Side-chain changes in a minibinder against colicin D

The target is colicin D from Snodgrassella, possibly a single domain of it.

Target sequence: MGNAGKGTSANSLAGELTGITQKQLDKKFKHAADFGITTTKKNPETFGQYETAIKNHMGDSATKPQGTYGFVKDSKVFFNSSTNNAVVLDSSGNFVTGFKLTPGTAQYDNYMKNGVLR

Starting binder sequence: QLYKFNNIEIEIEYSVGGKFYNEKFTVNLDKAYSKEELVEIALKEILKRLKKGARNVDLSISAPDAKNEKDKDAISEIMQEVFLKMKEIEKQQ

A model of the two together, with the target as the first chain:
């Protein structure tokens, strides 16, 4: 794999995301608004928008690996300080969940202090 | 507006004292219900299963019978409302 066409971002984490299933997008769709998908309607178009938003999160230069997600063994959390969104991947890089952490909440404070998202 | 689903499937994730729990269950439904009634039914069933001291509750709700757009939209709205109500209950504890 050559670097010539893809070597411009040392901080890009897009490659960590290896899979997103429609089943998981459906299961976690209540969080889609955090990623800019403001409808509750679930159809191929809105699932595609949600998937694209998750991919954009992983490719955003402000997204950093930070902490763990206790409900899934060996999972990784990828936090974006510009949006306050977190995306969780399992050990194989499959999308688990994602949502916005709101400053001033116990969840946000615990994550920032202890590195544990849930 | 009433919706007829034979059942809804619910998964919950939560923590108690640093331990993590994931539970999946099915709620069988005997007739058509309004969205508001389905929210209350789902919420009641979730609260029955949460261990004392549960925190960081997350959930998902699906209906195998939700085939058309109207039914799928209703389930999505029900899931979101149940989640918001659970967050409010958790906040008051």
């Amino acid at each position: 794999m050559g670097n010539a066409g893809k070597g411009t971002s040392a901080n890009s984490l897009a490659g960590e995301l290896t899979g997103i299933t429609q089943k998981q997008l459906d299961k976690k769709f209540k969080h889609a608004a955090d990623f800019g998908i403001t409808t509750t309607k679930k159809n191929p178009e809105t699932f595609g928008q949600y998937e694209t938003a998750i991919k954009n999160h992983m490719g955003d230069s402000a997204t950093k690996p930070q902490g763990t997600y206790g409900f899934v063994k060996d999972s990784k959390v990828f936090f974006n300080s510009s949006t306050n969104n977190a995306v969780v991947l399992d050990s194989s890089g499959n999308f688990v969940t994602g949502f916005k952490l709101t400053p001033g909440t116990a969840q946000y404070d615990n994550y920032m202090k202890n590195g544990v998202l849930r | 507006q009433l919706y007829k689903f034979n059942n809804i499937e619910i998964e919950i994730e939560y923590s108690v004292g640093g331990k993590f729990y994931n539970e999946k269950f099915t709620v069988n439904l005997d007739k058509a219900y309004s969205k508001e009634e389905l929210v209350e039914i789902a919420l009641k069933e979730i609260l029955k299963r949460l261990k004392k001291g549960a925190r960081n509750v997350d959930l998902s709700i699906s209906a195998p019978d939700a085939k058309n757009e109207k039914d799928k939209d209703a389930i999505s709205e029900i899931m979101q409302e149940v989640f918001l109500k659970m967050k409010e209950i958790e906040k008051q504890q």

All structures and binding effects here are model predictions and may differ from what experiments would show.

Round 1 changes E to K at position 45 of the binder, with no predicted shift in affinity. Neither side chain at this first-helix site makes steady contact with the target, which probably explains why reversing the charge is tolerated. The starting design remains the incumbent, the best design so far and the basis for the next change.

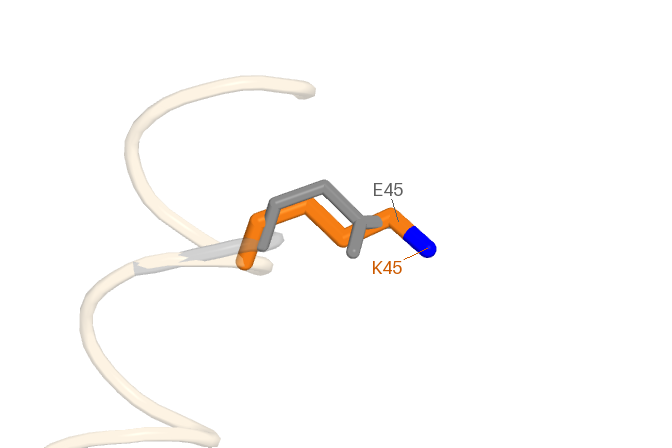
E to K at position 45, with the old side chain gray and the new one orange; target residues, otherwise blue, are too distant to be drawn. The close-ups each come from a single predicted structure, whose polar contacts are dashed; the text goes by what most predictions agree on, which may be fewer bonds.

In round 2, F to Q at position 83 is a predicted loser for binding. From the second helix, the binder's F83 rests against target K30 and H31, whereas the glutamine variant cannot be placed on the target with confidence. An aromatic ring plausibly suits the lysine's hydrocarbon stem and the histidine ring better than a polar amide does. F83 stays.

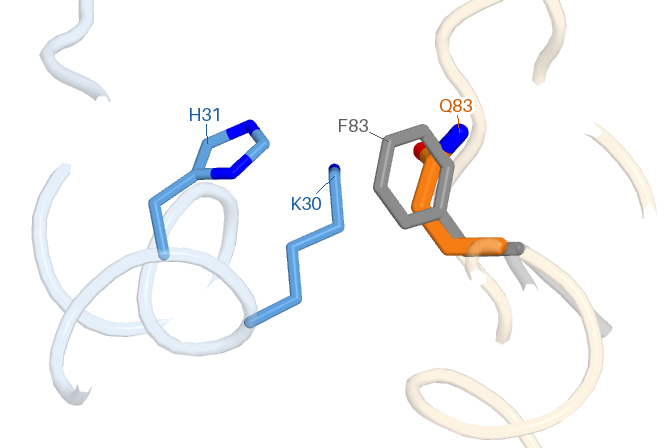
F to Q at position 83, with target K30 and H31.

The computed outcome of round 3, Y to S at position 14, is a wash against the incumbent. Both residues only graze target F71 from the first strand, so the ring appears to add little to the interface. The change is not kept.

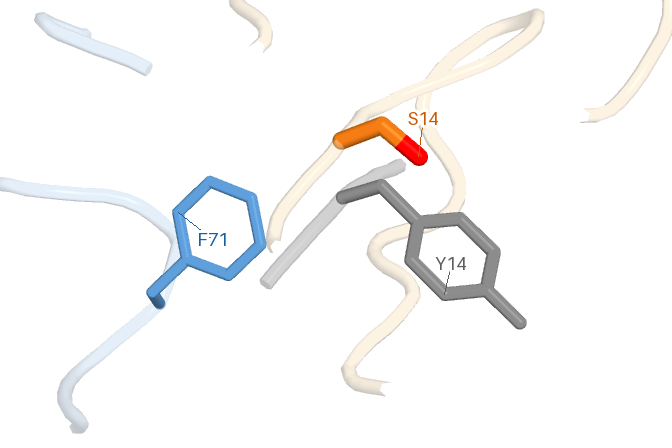
Y to S at position 14, with target F71.

Round 4, D to P at position 58, is predicted to be a large setback. The binder's D58, in the third strand, forms salt bridges with target K28 and K30 and a hydrogen bond with target H31. With proline, no reliable bound arrangement emerges. Proline removes both the charge and the backbone NH, so lost pairing and a distorted strand may each contribute. D58 is retained.

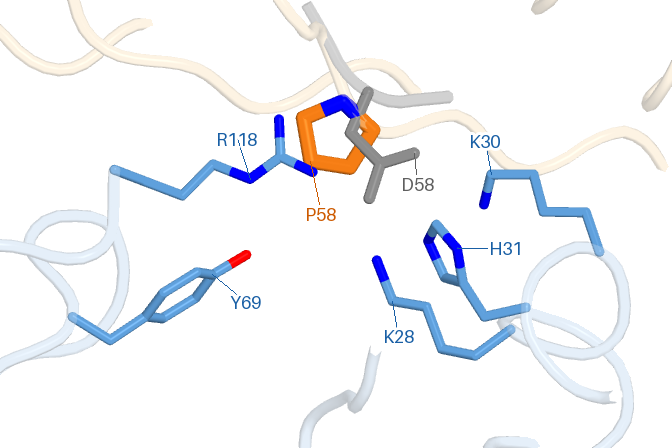
D to P at position 58, overlaid on the earlier design's pose, with target K28, K30, H31, Y69 and R118.

In round 5, K to E at position 72 produces looser modelled binding. The binder's K72, in the second helix, has no stable target contact, yet the variant's placement becomes uncertain. The contacts do not explain this result, and the change is dropped.

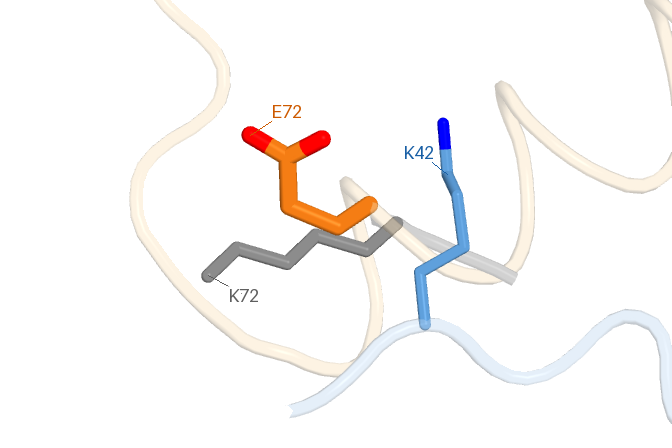
K to E at position 72, with target K42.

The round 6 variant, M to D at position 79, is predicted to bind more tightly than the incumbent. Methionine in the second helix only brushes target D26, K27, K30 and K42, while aspartate forms a salt bridge with target K30. Elsewhere, binder D58 loses its own bridge to that lysine, and binder N56 loses a backbone hydrogen bond to target R118. A short acid in this lysine-rich patch seems to outweigh those losses. The D79 variant becomes the incumbent.

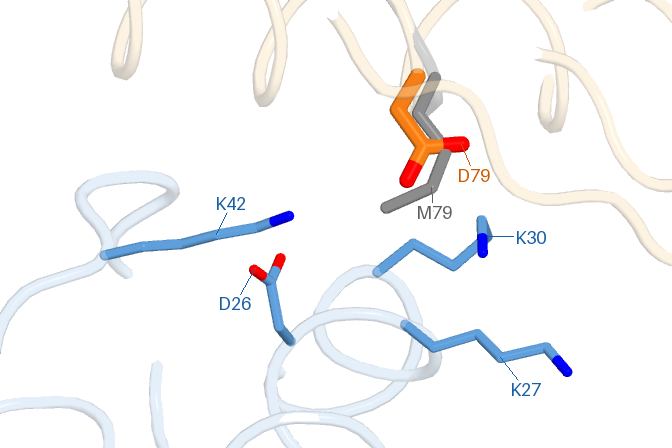
M to D at position 79, with target D26, K27, K30 and K42.

Round 7 changes S to N at position 15 and leaves computed affinity about the same. Serine in the first strand lightly touches target F71, and asparagine adds equally faint contact with target R118. Binder N56 regains its backbone hydrogen bond to that arginine, without evident benefit. S15 stays.

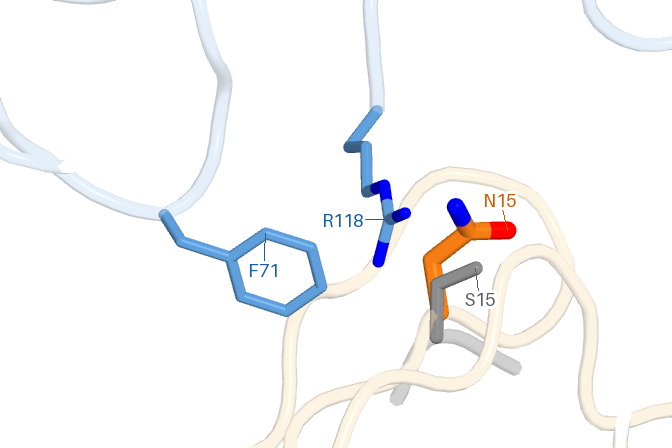
S to N at position 15, with target F71 and R118.

In round 8, F to N at position 83 loses to the incumbent in predicted binding. Asparagine still lies against target K30 but gives up the ring's contact with target H31, and binder D79 loses its salt bridge. Both amides tried here fare worse than phenylalanine, suggesting that the site needs a broad nonpolar surface. The change is discarded.

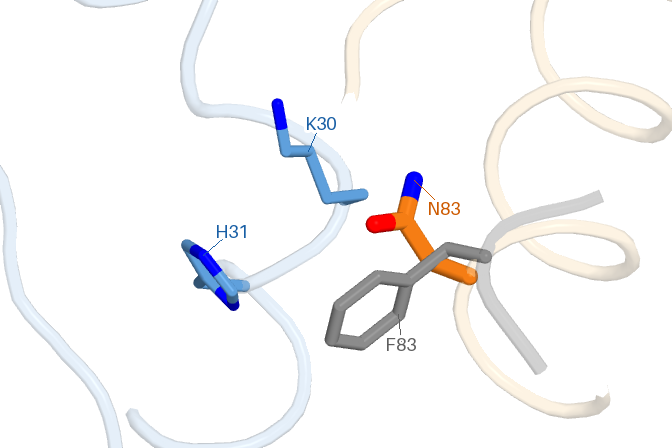
F to N at position 83, with target K30 and H31.

The modelled outcome of round 9, D to S at position 73, is a loss. The second-helix aspartate pairs with target K41, whereas serine merely skims target T40, K41 and K42. A new hydrogen bond from binder E77 to target T40 apparently cannot make up for the missing salt bridge, and D73 remains.

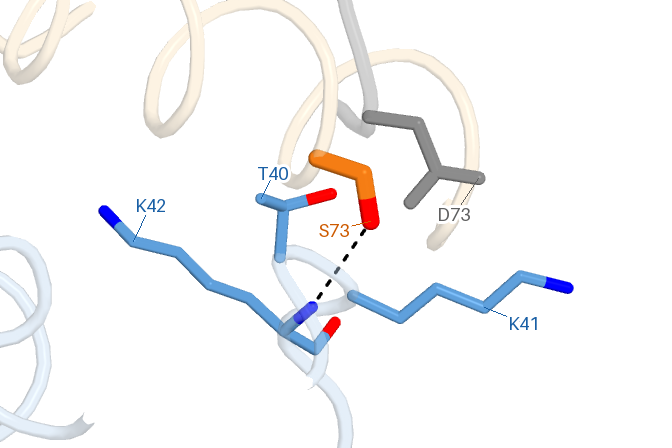
D to S at position 73, with target T40, K41 and K42.

Round 10, Y to F at position 14, is expected to be a wash. Removing the hydroxyl leaves the marginal contact with target F71 as it was. Together with the serine result, this suggests that the position matters little to the interface. The incumbent keeps Y14.

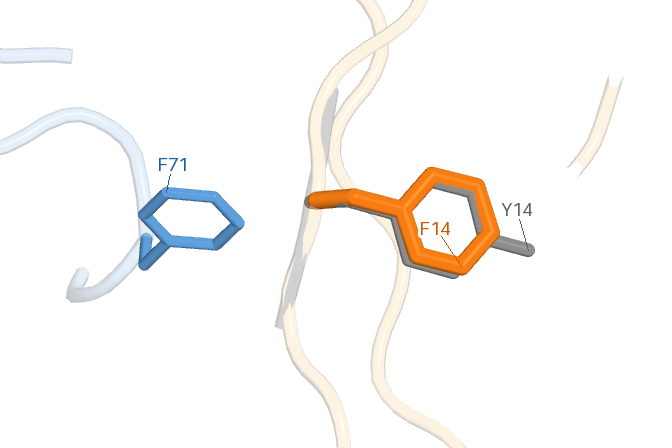
Y to F at position 14, with target F71.

In round 11, S to Y at position 60 produces much tighter predicted binding. Serine in the third strand sits against target K27 alone. Tyrosine lies against both target D26 and K27 and hydrogen-bonds to the aspartate. Its ring probably covers surface that serine leaves open, while carrying a hydroxyl far enough to reach a partner. Y60 joins D79 in the new incumbent.

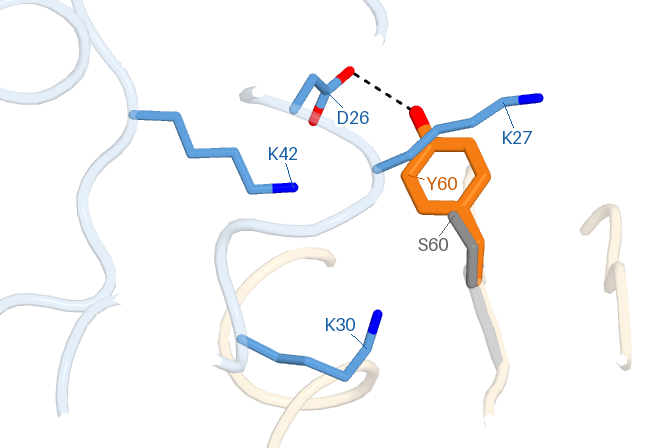
S to Y at position 60, with target D26, K27, K30 and K42.

Round 12 changes S to E at position 76, with a large loss in computed affinity. The second-helix serine hydrogen-bonds to the backbone of target T40 and nestles against target K42. Glutamate keeps only the lysine contact, although binder Q80 now meets target T40. Despite the nearby lysines, no salt bridge forms, and a longer, charged side chain may fit poorly so close to the target's backbone. S76 stays.

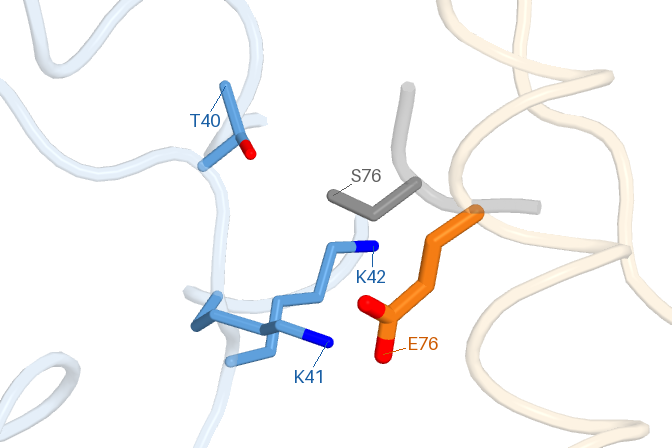
S to E at position 76, with target T40, K41 and K42.

In round 13, N to E at position 22 is a predicted winner for binding. Neither residue at this second-strand site contacts the target steadily, though binder S15 now settles against target F71. Added negative charge might complement the target's basic face at a distance, but no direct contact accounts for the gain. E22 is carried forward.

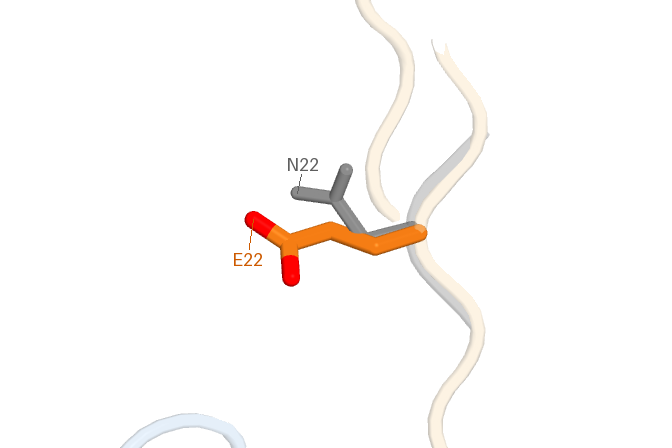
N to E at position 22, with no target residue near enough to be drawn.

The predicted outcome of round 14, S to A at position 76, is a wash. Alanine keeps the contact with target K42 but loses the hydrogen bond to target T40, and binder E77 also loses contact with that threonine. The bond thus appears dispensable, so its loss alone is unlikely to explain the glutamate result. The incumbent retains serine.

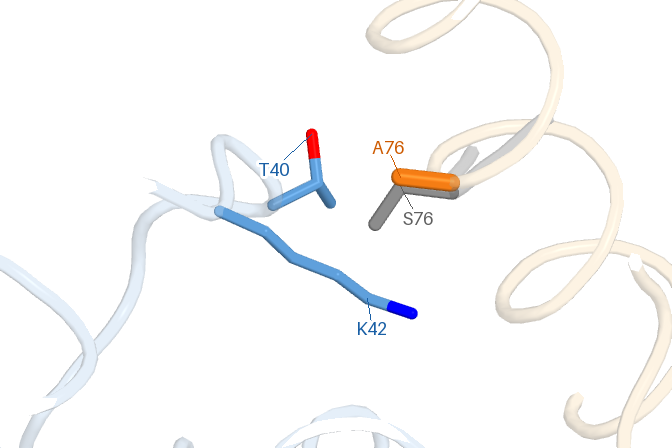
S to A at position 76, with target T40 and K42.

Round 15, S to Y at position 76, is expected to be a setback. Tyrosine gives up serine's hydrogen bond and spreads across target F29, K30, T40 and K42. Binder D58 regains its bridge to target K30, but binder S15 and E77 lose their respective contacts with target F71 and T40. The extra bulk may shift the binder, consistent with only serine and alanine faring well here. The change is not kept.

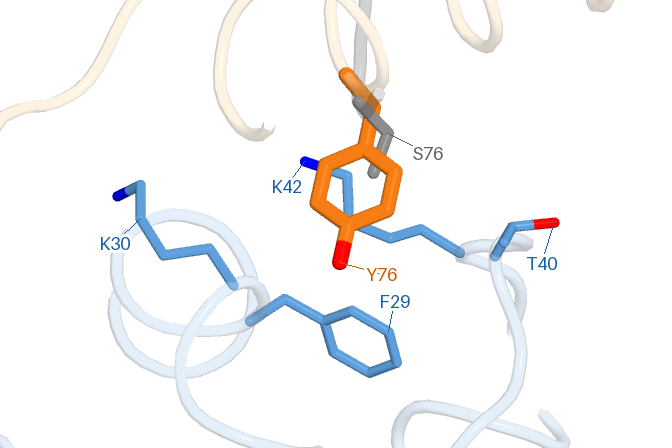
S to Y at position 76, with target F29, K30, T40 and K42.

In round 16, Y to G at position 60 produces far looser modelled binding. The hydrogen bond to target D26 and the packing against target D26 and K27 disappear, leaving glycine in only glancing contact with target K30. Binder S15 and E77 again lose their packing contacts. This supports a major role for the tyrosine, which stays.

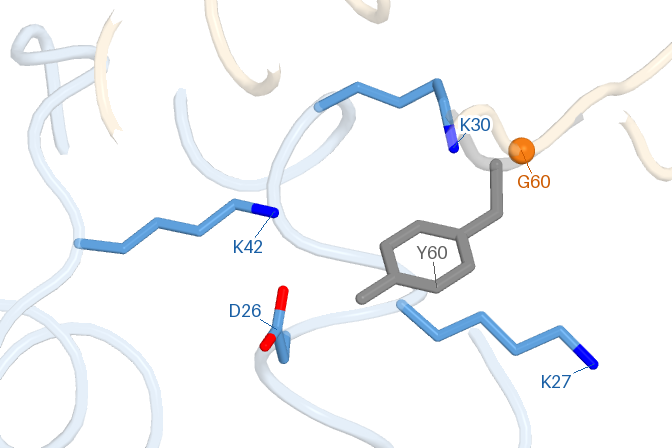
Y to G at position 60, with target D26, K27, K30 and K42.

The best design overall is the incumbent from round 13, which combines M to D at position 79, S to Y at position 60 and N to E at position 22. It is predicted to bind far better than the starting design, and its interface is modelled with confidence.

Final binder sequence: QLYKFNNIEIEIEYSVGGKFYEEKFTVNLDKAYSKEELVEIALKEILKRLKKGARNVDLYISAPDAKNEKDKDAISEIDQEVFLKMKEIEKQQ

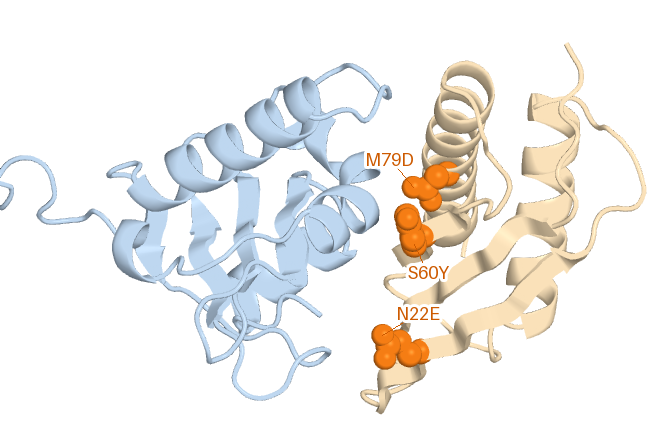
The whole final complex, with the target pale blue, the binder pale orange and the side chains that differ from the start as orange spheres.

The predictions favor a binder that meets this target's lysines with well-placed acids: binder D58, D73 and D79 pair with target K28, K41 and K30, respectively. They also favor aromatic rings at two sites, with binder Y60 against target D26 and K27, and binder F83 against target K30 and H31. Binder position 76 does best with a small residue, serine or alanine, and glutamate is favored at position 22 despite lacking a steady contact. Further contacts, not tested by any change, include salt bridges from binder E11 and E13 to target K27 and K28, and the packing of binder F20 against target G70, F71 and R118.

The changes tried at binder positions 14, 15 and 45 make little predicted difference. The predictions disfavor proline at 58, glycine or serine at 60, serine at 73 and polar amides at 83, as well as tyrosine at 76, even though it touches more of the target. Negative charge also needs the right location, since glutamate at binder position 72 or 76 weakens predicted binding despite the target's basic surface.